Biochemist: The target is a bacterial RNA polymerase sigma-70 region 2 domain-containing protein.

Its sequence is: MIGRKIELKMTSREHKEKVFNQLMASFSSFIRSHVLKYNLQRFGLDPEDLIQEIRLKVWKIIDDEKTIAYPPSYLKRMVESAVIDQIRRIRREEEVFYSEKQKLISEIEPKGSPYSEQLGSLKEIIIKAADNLIDSRKTVVKLYLLNMSLPEISDYLNFSQAKTRNLLYRGLEDLKKILKEMGLKDEKRRRKT

The starting binder is: SEEERAHRRRNRDWAAFQRAMRRMRRKLDREAERDGSERAFRRNLRRLRRYIAYEIRQFIAAIDRWMDVFDRLFGYISNR

Backbone model:
Amino acid sequence: MIGRKIELKMTSREHKEKVFNQLMASFSSFIRSHVLKYNLQRFGLDPEDLIQEIRLKVWKIIDDEKTIAYPPSYLKRMVESAVIDQIRRIRREEEVFYSEKQKLISEIEPKGSPYSEQLGSLKEIIIKAADNLIDSRKTVVKLYLLNMSLPEISDYLNFSQAKTRNLLYRGLEDLKKILKEMGLKDEKRRRKT
Amino acid sequence: SEEERAHRRRNRDWAAFQRAMRRMRRKLDREAERDGSERAFRRNLRRLRRYIAYEIRQFIAAIDRWMDVFDRLFGYISNR
């Protein structure tokens, strides 16, 4: 009895460790890339500490037996939330960073604006256009717009790099057409009103 | 590689488009705080739409440059 309970507990932990290790193998570079783009050293923050915090948060999700449905989007938001938390903890007497802190916070969590809900950001407009792509092209284009490289996308989707390049090329071609069509519709609507 | 360099340049340009858009929205928000009239709002909304359209045209041109790299390295256009 005791040995089977111990073995089952160790087997369950080994399974969780496998899931975690697979997820980190696929997204370690993605996480690092998204943390490093904020250049946190200018605030006296060590980006490696933030990367480790993200890894611990992912482990807790897996340890709690939860599933991450869309890892790239989820991890990107997790990085953004962690950056905001760290930036907001910087004390006020360090005012030399104040302008840069507010600029970074507003890039991640824009305050309500009378214009934003009607027009969206450029990224939101392009992502909406990408939603009209066929599924295989849509997935590759969206991951590319999340700053994943072709090798990273290929590894995540288990595609050859040649397949990924083709899907990206054709997806970008279609995306361009859709964006042009959206511009023509907007122009026609303005003429009629 | 040349492809990887072009990809990194595109990712930097993508981030720059997002920053430029946020700067324009912040500028218009400040103008709205100074003048909250419906006339000013409609004017600023038209300005934002034109700026978005400009940035979308720049993004389309960037897609063309990226596809030219694919064409040169992998022969996509010449074999259509």
């Amino acid at each position: 009895m005791i040995g089977r309970k111990i073995e089952l507990k160790m087997t369950s932990r080994e399974h969780k460790e496998k899931v975690f290790n697979q997820l980190m193998a696929s997204f370690s570079s993605f996480i690092r890339s998204h943390v490093l783009k904020y250049n946190l050293q200018r605030f006296g923050l060590d980006p490696e500490d933030l990367i480790q915090e993200i890894r611990l948060k992912v482990w807790k999700i897996i340890d709690d037996e939860k599933t991450i449905a869309y890892p790239p989007s989820y991890l990107k938001r997790m990085v953004e939330s962690a950056v905001i938390d760290q930036i907001r903890r910087i004390r006020r007497e360090e005012e030399v960073f104040y302008s840069e802190k507010q600029k970074l916070i507003s890039e991640i969590e824009p305050k309500g604006s009378p214009y934003s809900e009607q027009l969206g950001s450029l990224k939101e407009i392009i992502i909406k256009a990408a939603d009209n792509l066929i599924d295989s092209r849509k997935t590759v284009v969206k991951l590319y717009l999340l700053n994943m490289s072709l090798p990273e996308i290929s590894d995540y989707l288990n595609f050859s790099q040649a397949k990924t390049r083709n899907l990206l090329y054709r997806g970008l071609e279609d995306l361009k057409k859709i964006l042009k069509e959206m511009g023509l519709k907007d122009e026609k609507r303005r003429r009629k009103t | 590689s040349e492809e990887e360099r072009a990809h990194r340049r595109r990712n930097r340009d993508w981030a720059a488009f997002q920053r430029a858009m946020r700067r324009m929205r912040r500028k218009l928000d400040r103008e709205a705080e100074r003048d909250g009239s419906e006339r000013a709002f409609r004017r600023n909304l038209r300005r934002l739409r034109r700026y978005i359209a400009y940035e979308i045209r720049q993004f389309i041109a960037a897609i063309d440059r990226w596809m030219d790299v694919f064409d040169r390295l992998f022969g996509y256009i010449s074999n259509r």

Structural biologist: All the structures and outcomes here are computed predictions, with none measured in an assay.

Biochemist: The first candidate changes the binder from R to F at position 10 and F to Y at position 74. What happens?

Structural biologist: It is predicted to bind much more tightly. On the binder's first helix, R10 only grazes target Y144, whereas F10 rests against Y144 and L145, a hydrophobic patch that plausibly suits a ring. On the second helix, Y74 keeps the contact with target R165, and binder W66 gains a hydrogen bond to target Y144. Neither substitution can be credited alone. Both carry forward into the template, the best design so far.

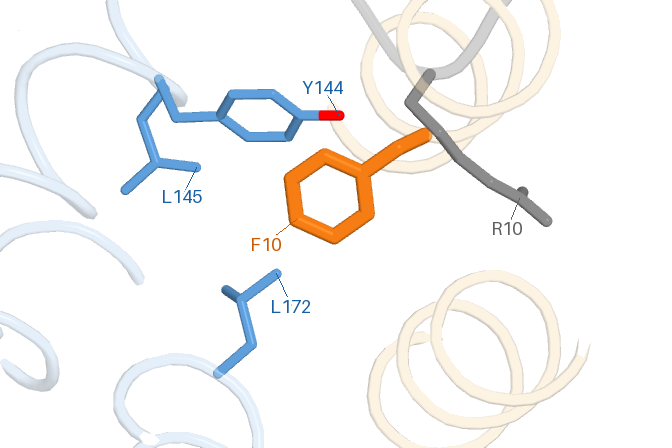
R to F at position 10, with the old side chain gray, the new one orange, and target Y144, L145 and L172 blue. Each close-up shows one of several predicted models, with close polar atoms joined by dashes; some don't hold up in repeat predictions, and the text doesn't count them.

Biochemist: What about A to D at position 15 with M to N at position 67?

Structural biologist: That ranks far lower, so the template stays. Binder D15 forms a salt bridge with target R42, which alanine hardly reaches. N67 stays against target Y169 but trades methionine's packing with E173 for a hydrogen bond. Binder D64 also ends up near that like-charged glutamate, and W66 loses its bond to target Y144. These costs may outweigh the new polar contacts.

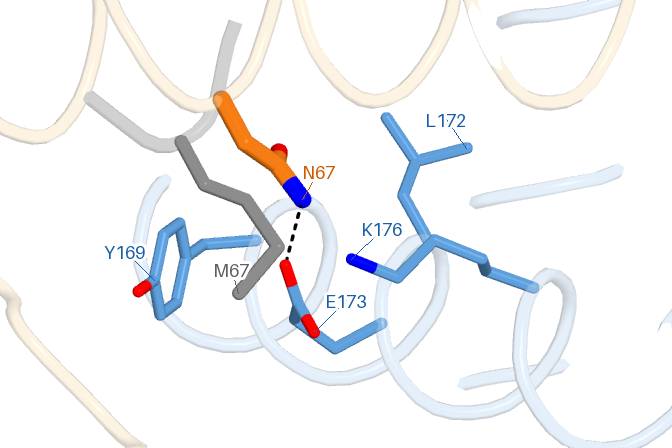
M to N at position 67, with target Y169, L172, E173 and K176.

Biochemist: And H to N at position 7, with F to L at position 59?

Structural biologist: Weaker binding is predicted, and neither is kept. Binder N7 still hydrogen bonds to target Y144 but lacks histidine's packing against N147. On the second helix, F59 spans target I126 and L179, while leucine reaches only L179. Both smaller side chains seem to cover less of the target.

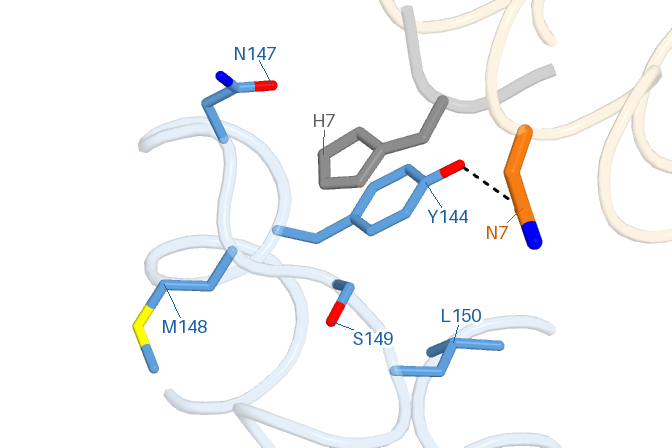
H to N at position 7, with target Y144, N147 and L150.

Biochemist: How does I to Y at position 63 fare with I to E at position 77?

Structural biologist: It is computed to be strongly unfavorable and is dropped. Binder I63 nestles among target L172, L175 and K176, and tyrosine loses L175. In the binder's tail, position 77 switches its backbone hydrogen bond from target R170 to Y169. The whole binder shifts, and its W14 and F59 leave target I126. Tyrosine may be too bulky here, though the glutamate could contribute.

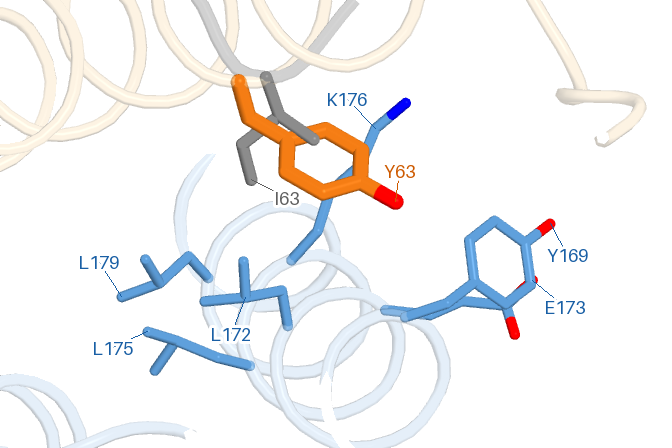
I to Y at position 63, with target L172, L175 and K176.

Biochemist: Next is E to L at position 55 with F to M at position 70.

Structural biologist: This candidate ranks higher. Both sites are on the second helix. Binder E55 has no stable partner, whereas leucine meets target L122, plausibly extending the hydrophobic interface. M70 keeps target Y169 but gives up phenylalanine's contacts with L150 and R165, while binder E3 gains a salt bridge to that arginine. Their separate effects are unknown, and both join the template.

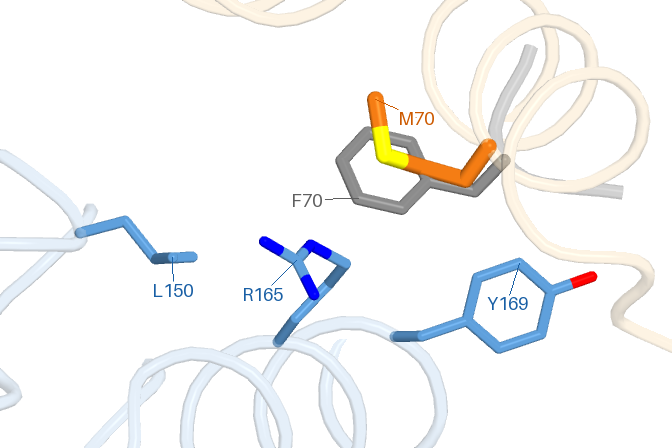
F to M at position 70, with target L150, R165 and Y169.

Biochemist: What follows from L to P at position 28 and L to I at position 45?

Structural biologist: By the model, it is far less likely to bind, so both leucines stay. In the template both touch target Y115, and binder L45 also reaches target Q118 and L119. The binder now moves, leaving P28 and I45 merely brushing target K101 and E109, respectively. Proline probably disturbs the first helix, although its effect isn't isolated.

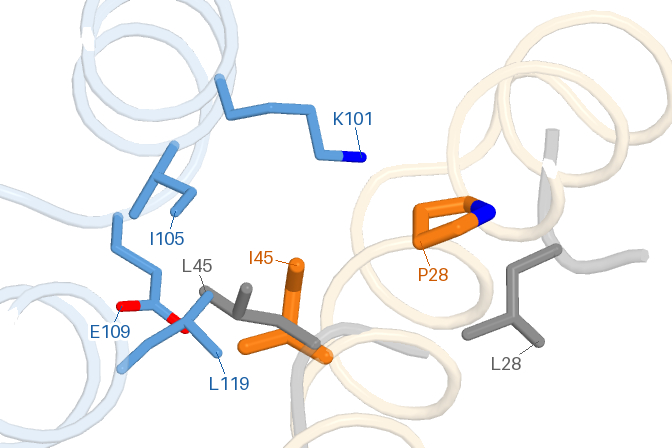
L to I at position 45 and L to P at position 28, with the old binder overlaid on the new pose beside target K101, E109 and L119.

Biochemist: Take R to I at position 25 with M to L at position 67.

Structural biologist: The ranking hardly moves, and the template stands. Binder R25 hydrogen bonds to target S116 and the G120 backbone, while isoleucine only skims that area. The contacts don't explain why losing those bonds costs so little. L67 preserves methionine's packing against target Y169 and E173.

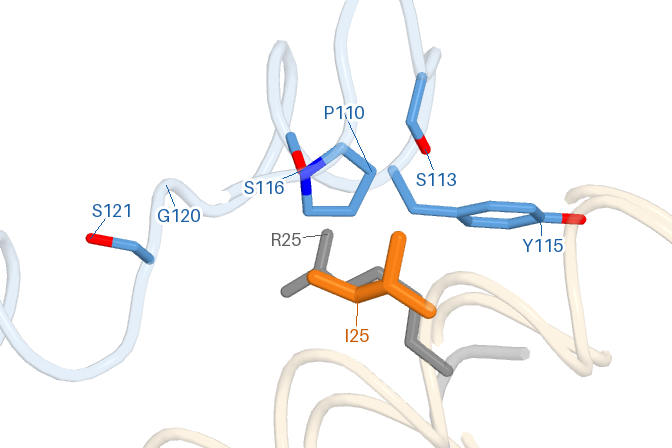
R to I at position 25, with target S113, Y115, S116 and G120.

Biochemist: And R to W at position 22, with L to M at position 28?

Structural biologist: Predicted binding is about the same, so neither is adopted. Binder W22 lies against target E107, which arginine scarcely meets, and M28 takes over leucine's contact with target Y115. The added contact brings no evident benefit.

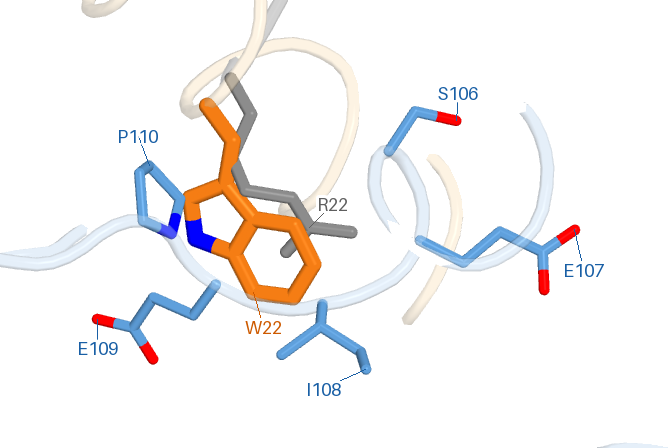
R to W at position 22, with target E107, I108 and E109.

Biochemist: What of I to Q at position 60 and S to K at position 78?

Structural biologist: They are computed to be neutral and are left out. Binder I60 touches target K176, L179 and K180. Glutamine loses K180 but hydrogen bonds to the K176 backbone, perhaps an even exchange. In the tail, position 78 remains at the fringe of the interface with either residue.

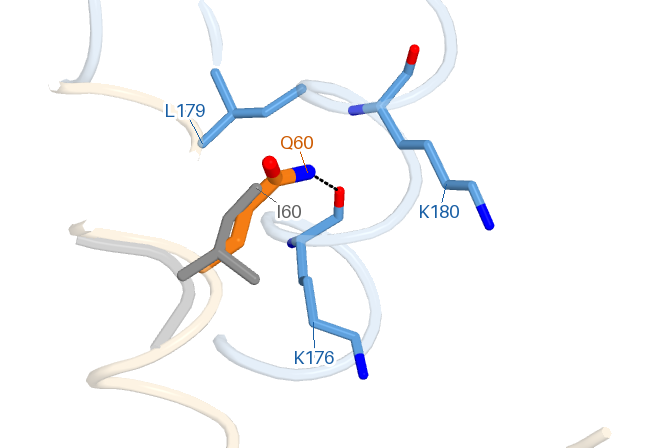
I to Q at position 60, with target K176, L179 and K180.

Biochemist: How about Y to F at position 74 with N to R at position 79?

Structural biologist: It ranks level with the template, which stays. Without the hydroxyl, binder F74 loses its hydrogen bond to target R165 but still leans on it. N79 contacts target E173, while R79 makes salt bridges to E173 and D174 and also approaches the target's positive R137, R170 and K177. Attraction and repulsion may cancel.

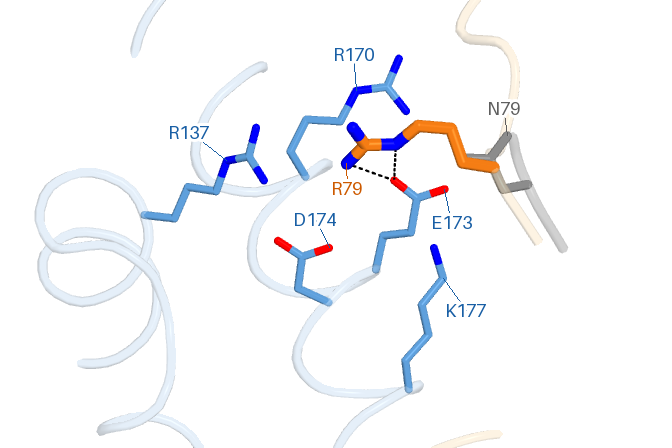
N to R at position 79, with target R137, R170, E173, D174 and K177.

Biochemist: Now L to P at position 48 and L to S at position 55?

Structural biologist: That candidate is predicted to bind much more weakly and is set aside. Binder L48 sits against target Y115 and L119, and L55 against target L122. Neither replacement holds a lasting contact, and the binder shifts, its W14 leaving target L122 and K123. Lost hydrophobic packing and a proline within the second helix are both plausible causes.

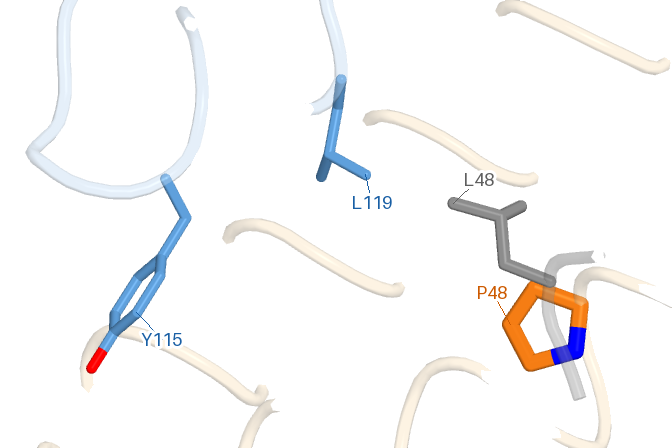
L to P at position 48, with target Y115 and L119.

Biochemist: What happens with M to F at position 67 and I to K at position 77?

Structural biologist: By the model, binding is about as likely as before, so the template is unchanged. Binder F67 keeps target Y169 and E173 and adds L172. K77 loses isoleucine's backbone hydrogen bond to target R170 and only grazes Y169. There seems to be room for a ring at 67, though a gain could be masking a loss.

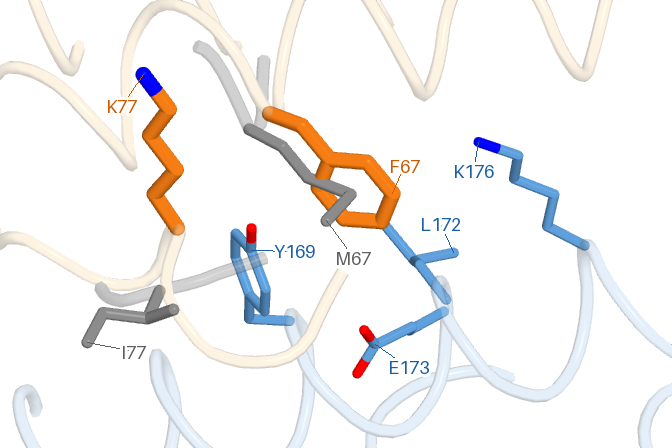
M to F at position 67 and I to K at position 77, with target Y169, L172 and E173.

Biochemist: And W to I at position 14, with L to M at position 28?

Structural biologist: It ranks lower and isn't kept. Binder W14 spreads across target L122, K123, I126 and L145 and hydrogen bonds to the L145 backbone. Isoleucine, smaller and lacking a side-chain donor, holds none of these. M28 still meets target Y115 and appears in an earlier neutral pair, so losing tryptophan is the likelier cause.

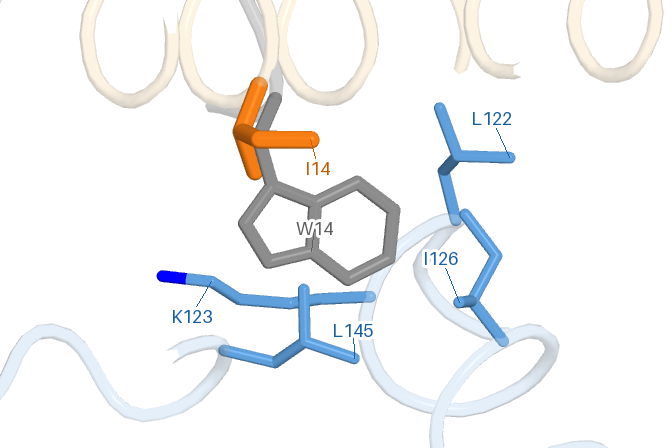
W to I at position 14, with target L122, K123, I126 and L145.

Biochemist: Consider Q to L at position 18 with D to E at position 29.

Structural biologist: The computed effect is neutral, and neither carries forward. Binder L18 keeps glutamine's contact with target K123 and adds L122, but binder W14 loses that same leucine, possibly offsetting the gain. The longer E29 retains aspartate's hydrogen bond to target S113 and also reaches Y115.

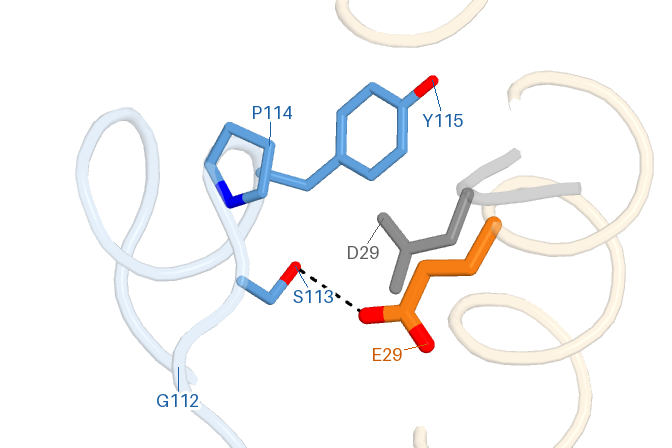
D to E at position 29, with target S113, P114 and Y115.

Biochemist: What about M to F at position 21 and I to Y at position 63?

Structural biologist: Far weaker binding is predicted, so the template holds. Binder F21 adds target S121 to methionine's contact with L122. Y63 keeps target L172, adds K176 and hydrogen bonds to both backbones. These gains don't explain the drop. Both candidates containing Y63 rank far lower, suggesting a poor fit, although it never appears alone.

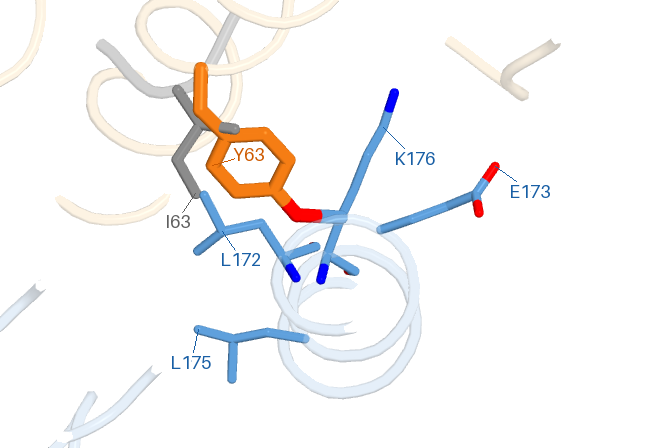
I to Y at position 63, with target L172, E173, L175 and K176.

Biochemist: And D to E at position 29 with M to Q at position 67?

Structural biologist: It ranks about the same and is not adopted. Binder E29 again keeps target S113 and adds Y115. Q67 stays against target Y169, replacing packing against E173 with hydrogen bonds to E173 and K176. Polarity at 67 therefore seems acceptable. The earlier drop with asparagine may reflect its shorter reach, its lower helix propensity or the accompanying substitution.

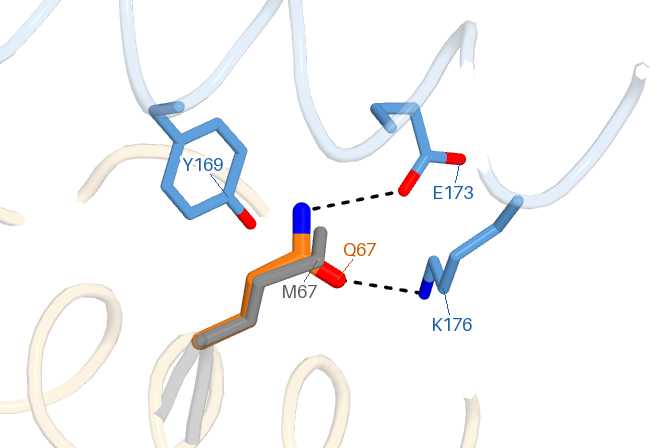
M to Q at position 67, with target Y169, E173 and K176.

Biochemist: Which design is best overall?

Structural biologist: The fifth candidate, which is predicted to bind much more tightly than the start and has a confidently modelled interface. It carries R to F at position 10, E to L at position 55, F to M at position 70 and F to Y at position 74.

Its sequence is: SEEERAHRRFNRDWAAFQRAMRRMRRKLDREAERDGSERAFRRNLRRLRRYIAYLIRQFIAAIDRWMDVMDRLYGYISNR

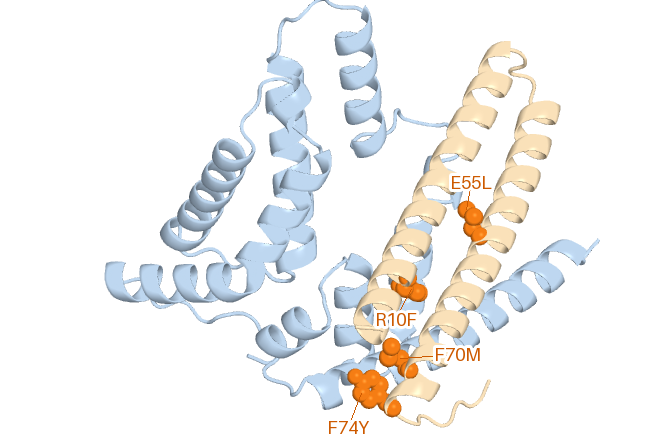
The final complex, with the target pale blue, the binder pale orange and side chains that differ from the start as orange spheres.

Biochemist: So what does this target want from a binder?

Structural biologist: The predictions favor a broad hydrophobic face across both helices, though paired substitutions leave individual roles uncertain. On the first helix, that means an aromatic F10 against target Y144 and L145, H7 nearby, and a large W14 bridging target L122, I126 and L145. Binder leucines 28, 45 and 48 gather around target Y115, with methionine tolerated at 28. Further along the second helix, the favored pairings are L55 with target L122, F59 with target I126 and L179, and a compact I63 with target L172. Binder W66, M67 and M70 cover target Y169, and a ring at 74 meets target R165.

Binder position 67 accepts leucine, phenylalanine or glutamine, and positions 18, 22, 25, 29, 60, 78 and 79 tolerate the replacements tried. The predictions argue against prolines within the helices, tyrosine at 63, aspartate at 15 combined with asparagine at 67, and shrinking the large side chains at 14 and 59.